# Side-chain replacements in a minibinder against an RNA polymerase sigma-70 factor

The surface covered by the binder was largely helical, with aromatic and aliphatic side chains lying among charged ones and a short loop at the end of the chain. It belonged to an RNA polymerase sigma-70 factor from Sphingobacteriaceae, of which the sequence used may represent one domain.

Target sequence: MNIHKSSDQELMVLLKAKDHAAFTEIYNRYWAILFRHARRMLHDEDEAADVVQEIFTQIWKKSADIQITTTLSSYLYTTVRNKTIDMINRGRLAKNYLASLDSFIDHGQYVTDDQVRYNEFAALIDQEISKLPQNIRETFQLSRKTNLSYKEIATEMNISDDSVKKRISKALKILRVKFGASIIILVNIFP

Starting minibinder, 65 residues: MGFIQTLLRTAADLVMNLDPKRSDEDQIEDSIRSYRKSAKENGVTLTDENIKHFALLAEIVTSGQ

Backbone model:
């Protein structure tokens, strides 16, 4: 069978069986147009290449589990658009953290004491916790300072168990937005 | 390898290997075990506070998957 003449649907069937030639053909069909879309949104060729490479890595990794209800082209276009939007949002937040991290990075180079740098990172986490909205912060801090169950926290704060769960989940989601990308960036800075 | 590198390397491994099919609790527990192992291999003595800080990062990383 000539893989170059196969339909996208036929290629997806082969890809679910981990067929390398089918993956290569999908890559060759779509790489350039997905790159162009990502580059248009990001205005950076290296970032655009990274987004497209990540998309194809995930397609290969999850190929047996992917259920595509639209055309492959629509799926890929929507995926690159959404991942690019997510990257833009993360980059804006990571830039804010990088600005606050400049002193931490420079100070660590001067001191070279790993315990001092660890303490500065721990303080940065505490600083971000202090910026949480008050009700969320108080609930989250209580959960961190004590070994209380969510039910015990609910009793202490005179709120429902469900409210405790929601407040802690929201705290973690806010912190994840601020720290998720930063961990990857920091690992690459500290050899 | 020191305290900060051990913490960041282990947390980055968790970020890059998150599995949405596994429970958050299992992945956090595995990552804490990896953190302790890495610290021991690198001669880093972990305090309870060090473990609590890493566990917080692991919770943050796994949230929302």

In the starting complex, binder helix 1 lay against target Asp114, Tyr118 and Phe121 and reached the stretch from Ile183 to Pro191. Binder helix 3 also met target Tyr118 and ran on to Leu172, Leu175 and Arg176. All structures and binding effects described here came from computation rather than measurement. Each variant was made from, and compared with, the best binder design up to that point, called the incumbent.

## Ser63→Ala

Binding with Ser63→Ala was predicted to hold. In the loop after binder helix 3, the serine had rested on target Leu172 and hydrogen-bonded to its backbone, while its own backbone bonded to target Arg176. Alanine kept only the packing, but the pose shifted and binder Leu8 gained a contact with target Ile183. Either the hydrogen bonds contributed little or the new packing offset their loss. The starting design remained the incumbent.

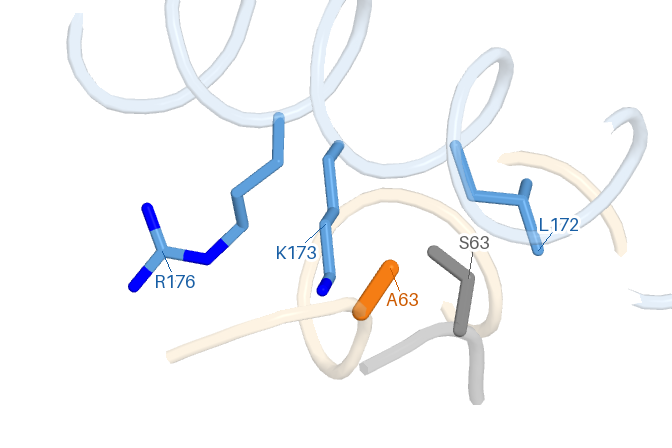
Ser63→Ala beside target Leu172, Lys173 and Arg176, with the old side chain in gray, the new one in orange and target residues in blue. In every panel, a dashed line is a polar contact in that particular model; a bond that most other predictions lack is treated as absent in the text.

## His53→Ser

The His53→Ser variant was modelled as a weaker binder than the incumbent. The histidine, in helix 3, had hydrogen-bonded to target Tyr118 and packed against both that residue and Ala122. With serine, the binder could not be placed reliably. Serine can form hydrogen bonds, but it probably lacked the reach and surface of the imidazole ring. His53 was retained.

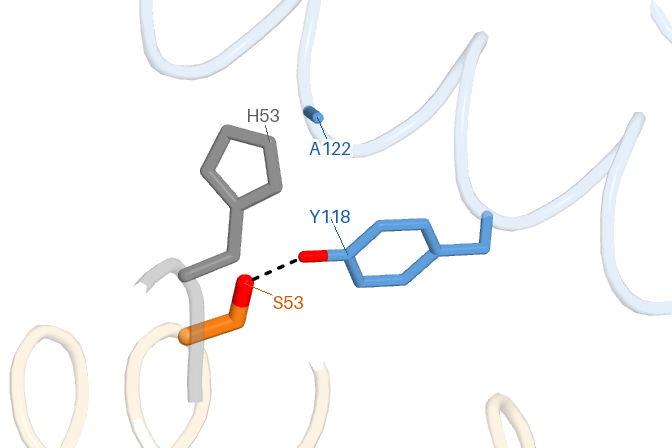
His53→Ser with target Tyr118 and Ala122.

## Ile4→Thr

Under Ile4→Thr, predicted binding to the target was worse. This helix 1 isoleucine had lain against target Arg117, Tyr118 and Phe121, with its backbone hydrogen-bonded to Asp114. The variant gave no dependable pose and was set aside. Threonine keeps the branched shape but is smaller and carries a hydroxyl, which probably suited the aromatic surroundings poorly.

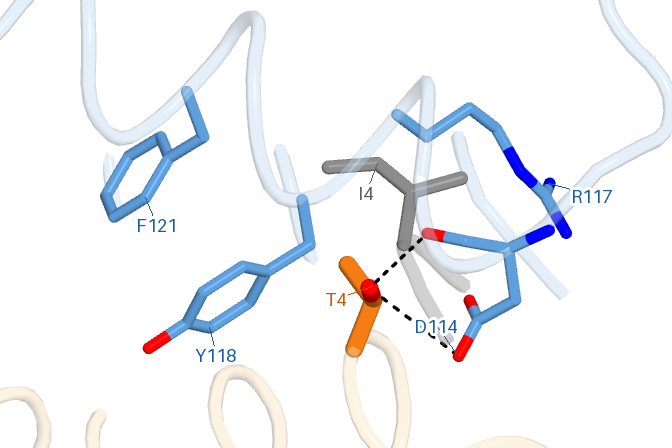
Ile4→Thr with target Asp114, Arg117, Tyr118 and Phe121.

## Val15→Met

When it came to Val15→Met, computed binding improved. Both side chains reached from helix 1 to target Ile184, so the changes in contact lay elsewhere: binder Met16 now met target Met41 and Arg81, while binder Ala11 drew back from target Ile183. The longer, more flexible methionine may have let this end of the helix settle against more of the target. This variant became the incumbent.

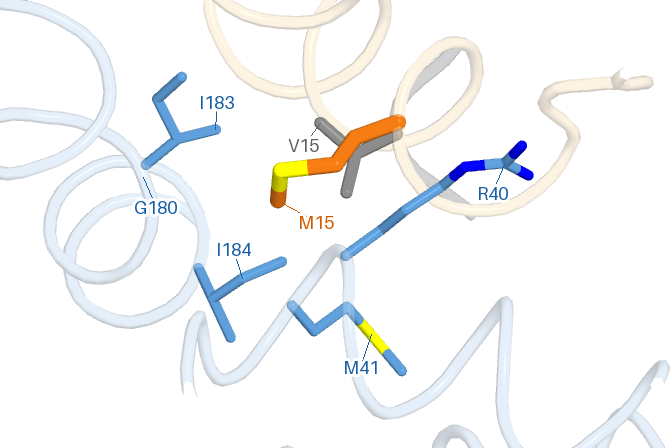
Val15→Met, with the old binder laid onto the new pose, among target Arg40, Met41, Gly180, Ile183 and Ile184.

## Asn50→Val

After Asn50→Val, binding to the target was predicted to be reduced. The asparagine in helix 3 had both touched target Tyr118 and hydrogen-bonded to it. Valine preserved the contact but had no polar group to make the bond. The pose also shifted, and binder Leu7 lost the same tyrosine, suggesting that the amide had helped align both helices around it. Asn50 was kept.

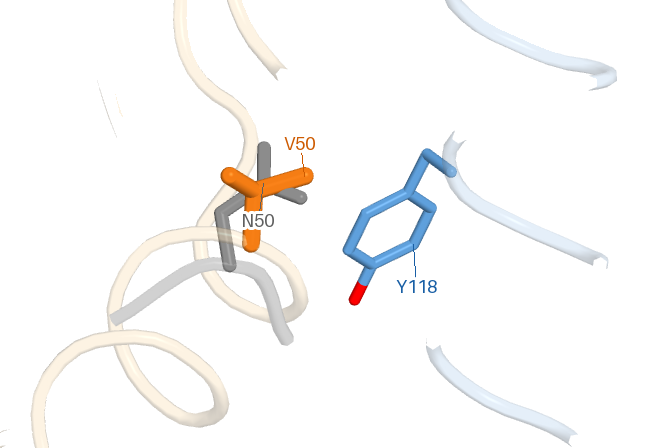
Asn50→Val with target Tyr118.

## Ile60→Leu

Predicted binding by the Ile60→Leu variant trailed far behind that of the incumbent. The isoleucine, late in helix 3, had fitted against target Leu175 and Arg176, whereas leucine yielded no trustworthy complex. Because the two residues are isomers that differ in where they branch, the site appeared to require a particular shape as well as hydrophobicity. The replacement was dropped.

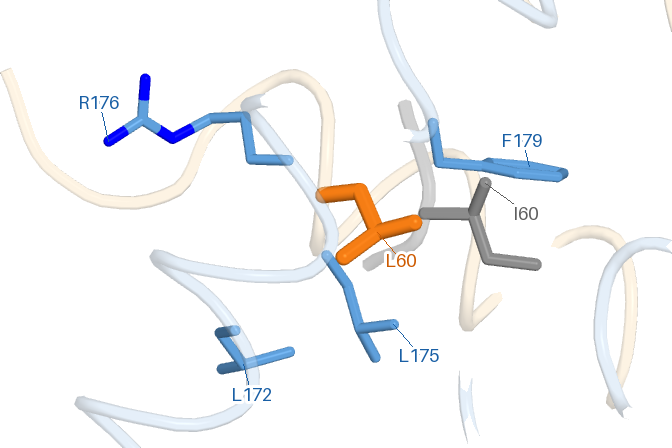
Ile60→Leu with target Leu172, Leu175, Arg176 and Phe179.

## Val61→Gly

Modelled binding with Val61→Gly worsened sharply. The valine's contact had been a backbone hydrogen bond to target Arg176, which glycine could in principle also make, yet the variant's position on the target was uncertain. Glycine's flexibility may have frayed the end of helix 3 that presented this bond and the neighbouring binder Ile60. The incumbent stood.

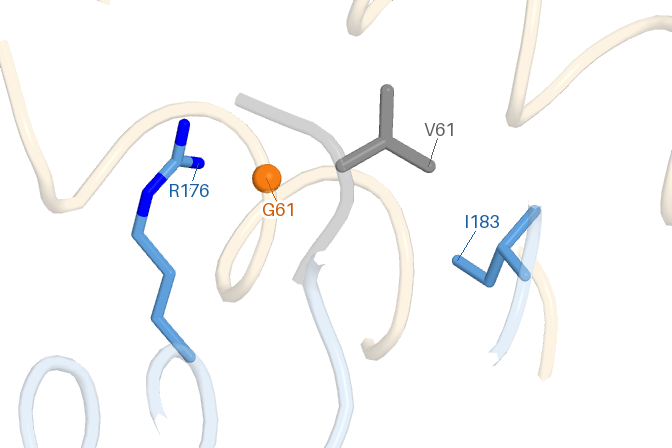
Val61→Gly with target Arg176 and Ile183.

## Leu18→Gln

The Leu18→Gln variant was predicted to bind neither more strongly nor more weakly than the incumbent. From the loop after helix 1, leucine had leaned on target Arg40 and made a backbone hydrogen bond to it. Glutamine made no persistent contact, and binder Ile4 also lost its packing against target Tyr118. The contacts did not explain why these losses were tolerated. Leu18 stayed in place.

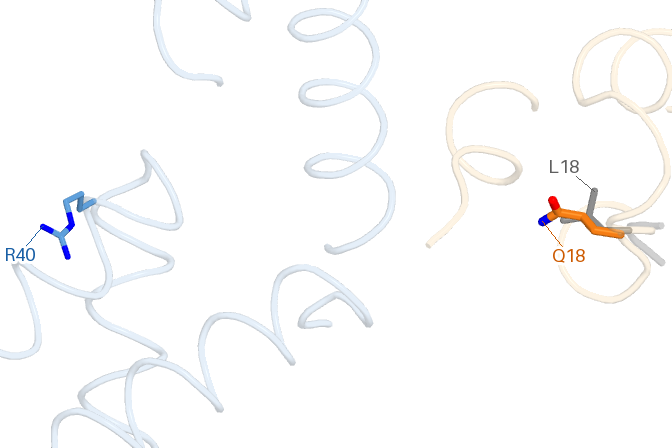
Leu18→Gln with target Arg40.

## Thr62→Asp

Under Thr62→Asp, computed binding was far worse. The threonine at the end of helix 3 had no lasting contact with the target, and the variant could not be positioned with confidence, so contacts offered no direct explanation. One possibility was the cost of shielding a carboxylate from water near nonpolar target residues such as Phe179 and Ile183. The replacement was rejected.

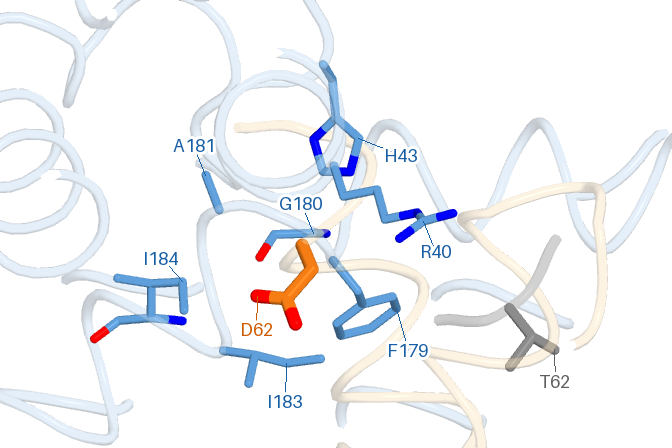
Thr62→Asp, laid onto the earlier design's pose, with target Arg40, His43, Phe179, Gly180, Ala181, Ile183 and Ile184.

## Ala11→Lys

In the case of Ala11→Lys, predicted binding fell steeply. The alanine in helix 1 had only grazed target Ile183, and no reliable pose emerged with lysine. A long, charged side chain probably found neither room nor a compensating partner where the helix passed this nonpolar surface. Alanine, which may have been useful chiefly for its small size, was retained.

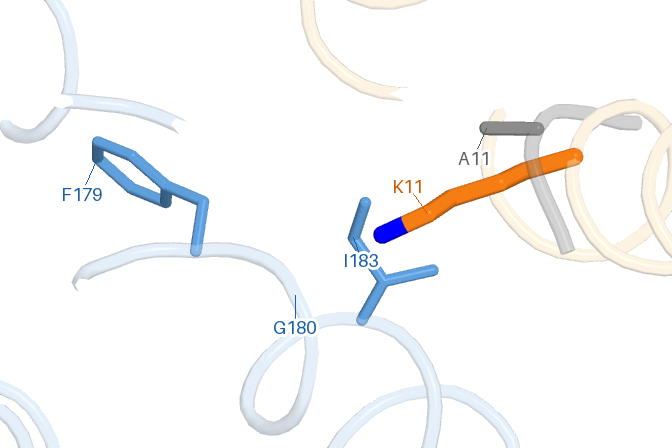
Ala11→Lys, laid onto the earlier design's pose, with target Phe179, Gly180 and Ile183.

## Phe3→Leu

Binding to the target after Phe3→Leu was improved in the prediction. Near the start of helix 1, leucine kept the backbone hydrogen bond to target Asp114 and the contact with Tyr118, but no longer packed against the aspartate. Farther along, binder Ala11 regained its packing against target Ile183. Removing a bulky ring from beside a carboxylate may have allowed the helix to seat more comfortably. Leu3 joined Met15 in the incumbent.

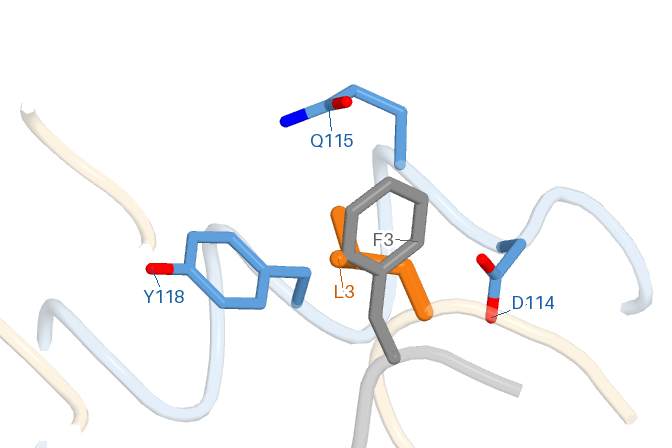
Phe3→Leu with target Asp114, Gln115 and Tyr118.

## Ala55→Arg

Computed binding by the Ala55→Arg variant resembled that of the incumbent. The alanine in helix 3 had made only glancing contact with target Arg144, and the new arginine found no steady partner. It presumably pointed into solvent, avoiding repulsion from the target's like charge while adding nothing. It was not carried forward.

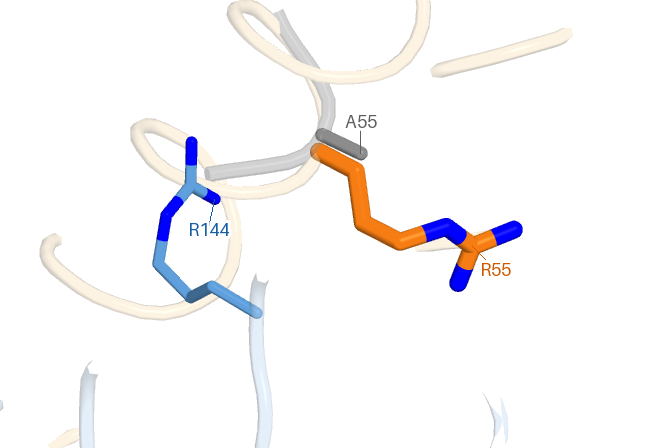
Ala55→Arg with target Arg144.

## Ile4→Phe

Built from the incumbent, the Ile4→Phe variant was predicted to be the stronger binder. In the incumbent, isoleucine had packed against target Tyr118 and Phe121. Phenylalanine retained both, along with the backbone hydrogen bond to target Asp114, and extended its packing to target Phe104, Asp114, Arg117 and Phe190.

Elsewhere, binder Leu8 exchanged target Phe121 for Val187, binder Asn50 stopped packing against target Tyr118, and binder Glu59 lost a salt bridge with target Arg144. Fuller occupation of an aromatic pocket apparently outweighed these losses, a reading consistent with the poorer result for the smaller, polar threonine at this position. Phe4 entered the incumbent.

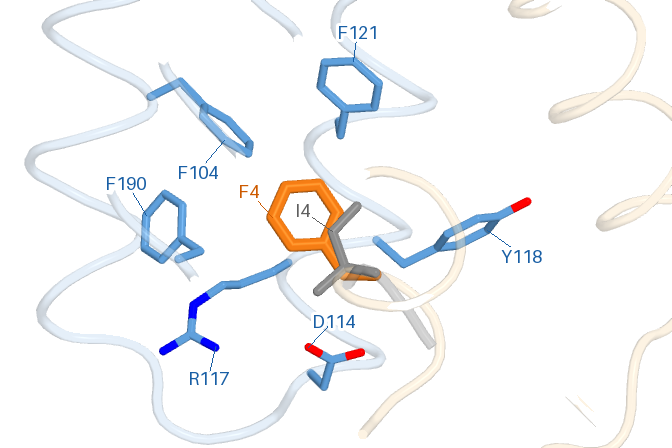
Ile4→Phe with target Phe104, Asp114, Arg117, Tyr118, Phe121 and Phe190.

## Lys21→Val

Under Lys21→Val, modelled binding was essentially unaffected. Neither residue, in the loop between helices 1 and 2, engaged the target consistently, which probably explained why a change in both charge and shape mattered so little. The incumbent kept Lys21.

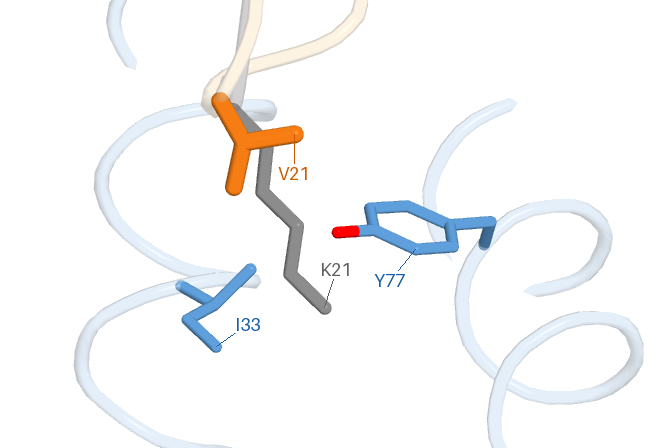
Lys21→Val with target Ile33 and Tyr77.

## Leu7→Trp

When it came to Leu7→Trp, predicted binding grew stronger. Leucine had contacted target Tyr118 and Phe121 from helix 1, and tryptophan covered these as well as Ala122 and Ile125. Binder Leu8 meanwhile returned to target Phe121 and left Val187. The broad indole ring seemed well matched to a nonpolar strip running along successive turns of the target helix. This variant became the incumbent, carrying Leu3, Phe4 and Met15 with it.

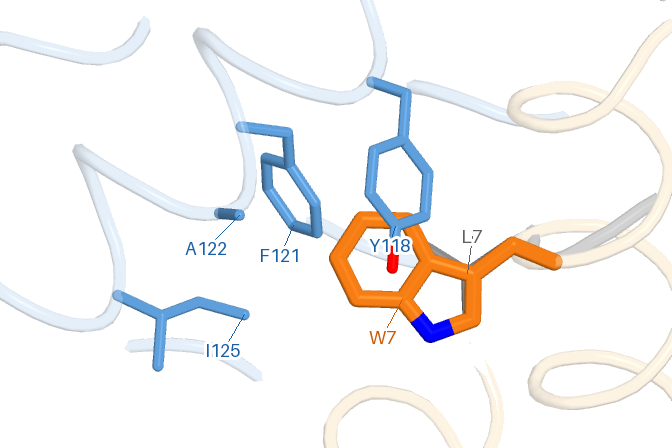
Leu7→Trp with target Tyr118, Phe121, Ala122 and Ile125.

## Ala12→Ile

After Ala12→Ile, computed binding was greatly reduced. Alanine in helix 1 had just brushed target Ile183 and Val187. Isoleucine packed against both, as binder Leu8 now did, while binder Leu18 lost its contact with target Arg40. These contacts alone did not account for so large a decline. The branched side chain may have acted as a wedge, touching more of the target locally while disturbing the fit farther away. Ala12 was kept.

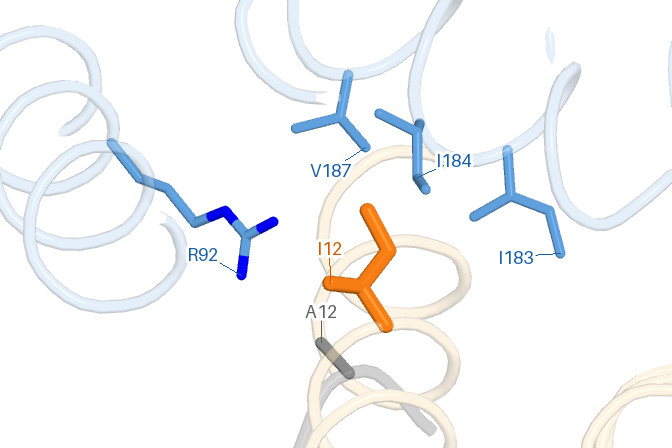
Ala12→Ile with target Arg92, Ile183, Ile184 and Val187.

## Gly64→Glu

Predicted binding by the Gly64→Glu variant was about level with that of the incumbent. Glycine in the binder's terminal loop had made no stable contact, whereas glutamate formed salt bridges with target Arg39 and Arg40 and lay against the latter. The attraction may have been cancelled by the cost of desolvating the charges and ordering a flexible tail. The incumbent was unchanged.

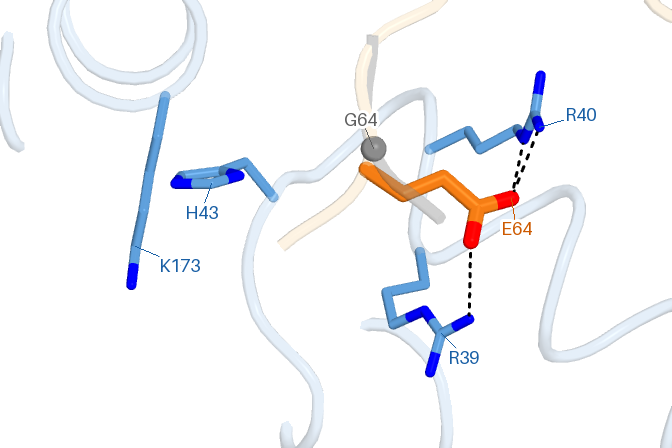
Gly64→Glu with target Arg39, Arg40, His43 and Lys173.

## What the target asked of a binder

The best design overall carried Phe3→Leu + Ile4→Phe + Leu7→Trp + Val15→Met. It was predicted to bind far better than the starting design, and its interface was modelled with confidence.

Final sequence: MGLFQTWLRTAADLMMNLDPKRSDEDQIEDSIRSYRKSAKENGVTLTDENIKHFALLAEIVTSGQ

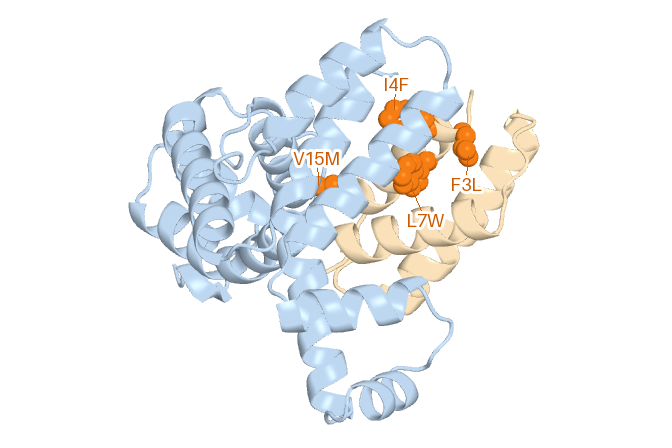
The whole final complex, with the target in pale blue, the binder in pale orange and the side chains that differ from the start as orange spheres.

The predictions favored a mainly hydrophobic interface carried by binder helices 1 and 3. On helix 1, they preferred large aromatic side chains at positions 4 and 7, facing the patch around target Tyr118 and Phe121, together with leucine at position 3 and a flexible methionine at position 15 against target Ile184. On helix 3, they favored keeping Asn50 and His53 as hydrogen-bond partners for target Tyr118, the particular shape of Ile60 against target Leu175 and Arg176, and valine over glycine at position 61.

The same predictions argued against a small polar residue at binder position 4, aspartate at 62, and lysine at 11 or isoleucine at 12, where small alanines suited the surface near target Ile183 much better. The replacements tried at binder positions 18, 21, 55, 63 and 64 made little difference, even when they added salt bridges. Added bulk was therefore expected to help binding where the target appeared to have room for it, above all at its aromatic patch.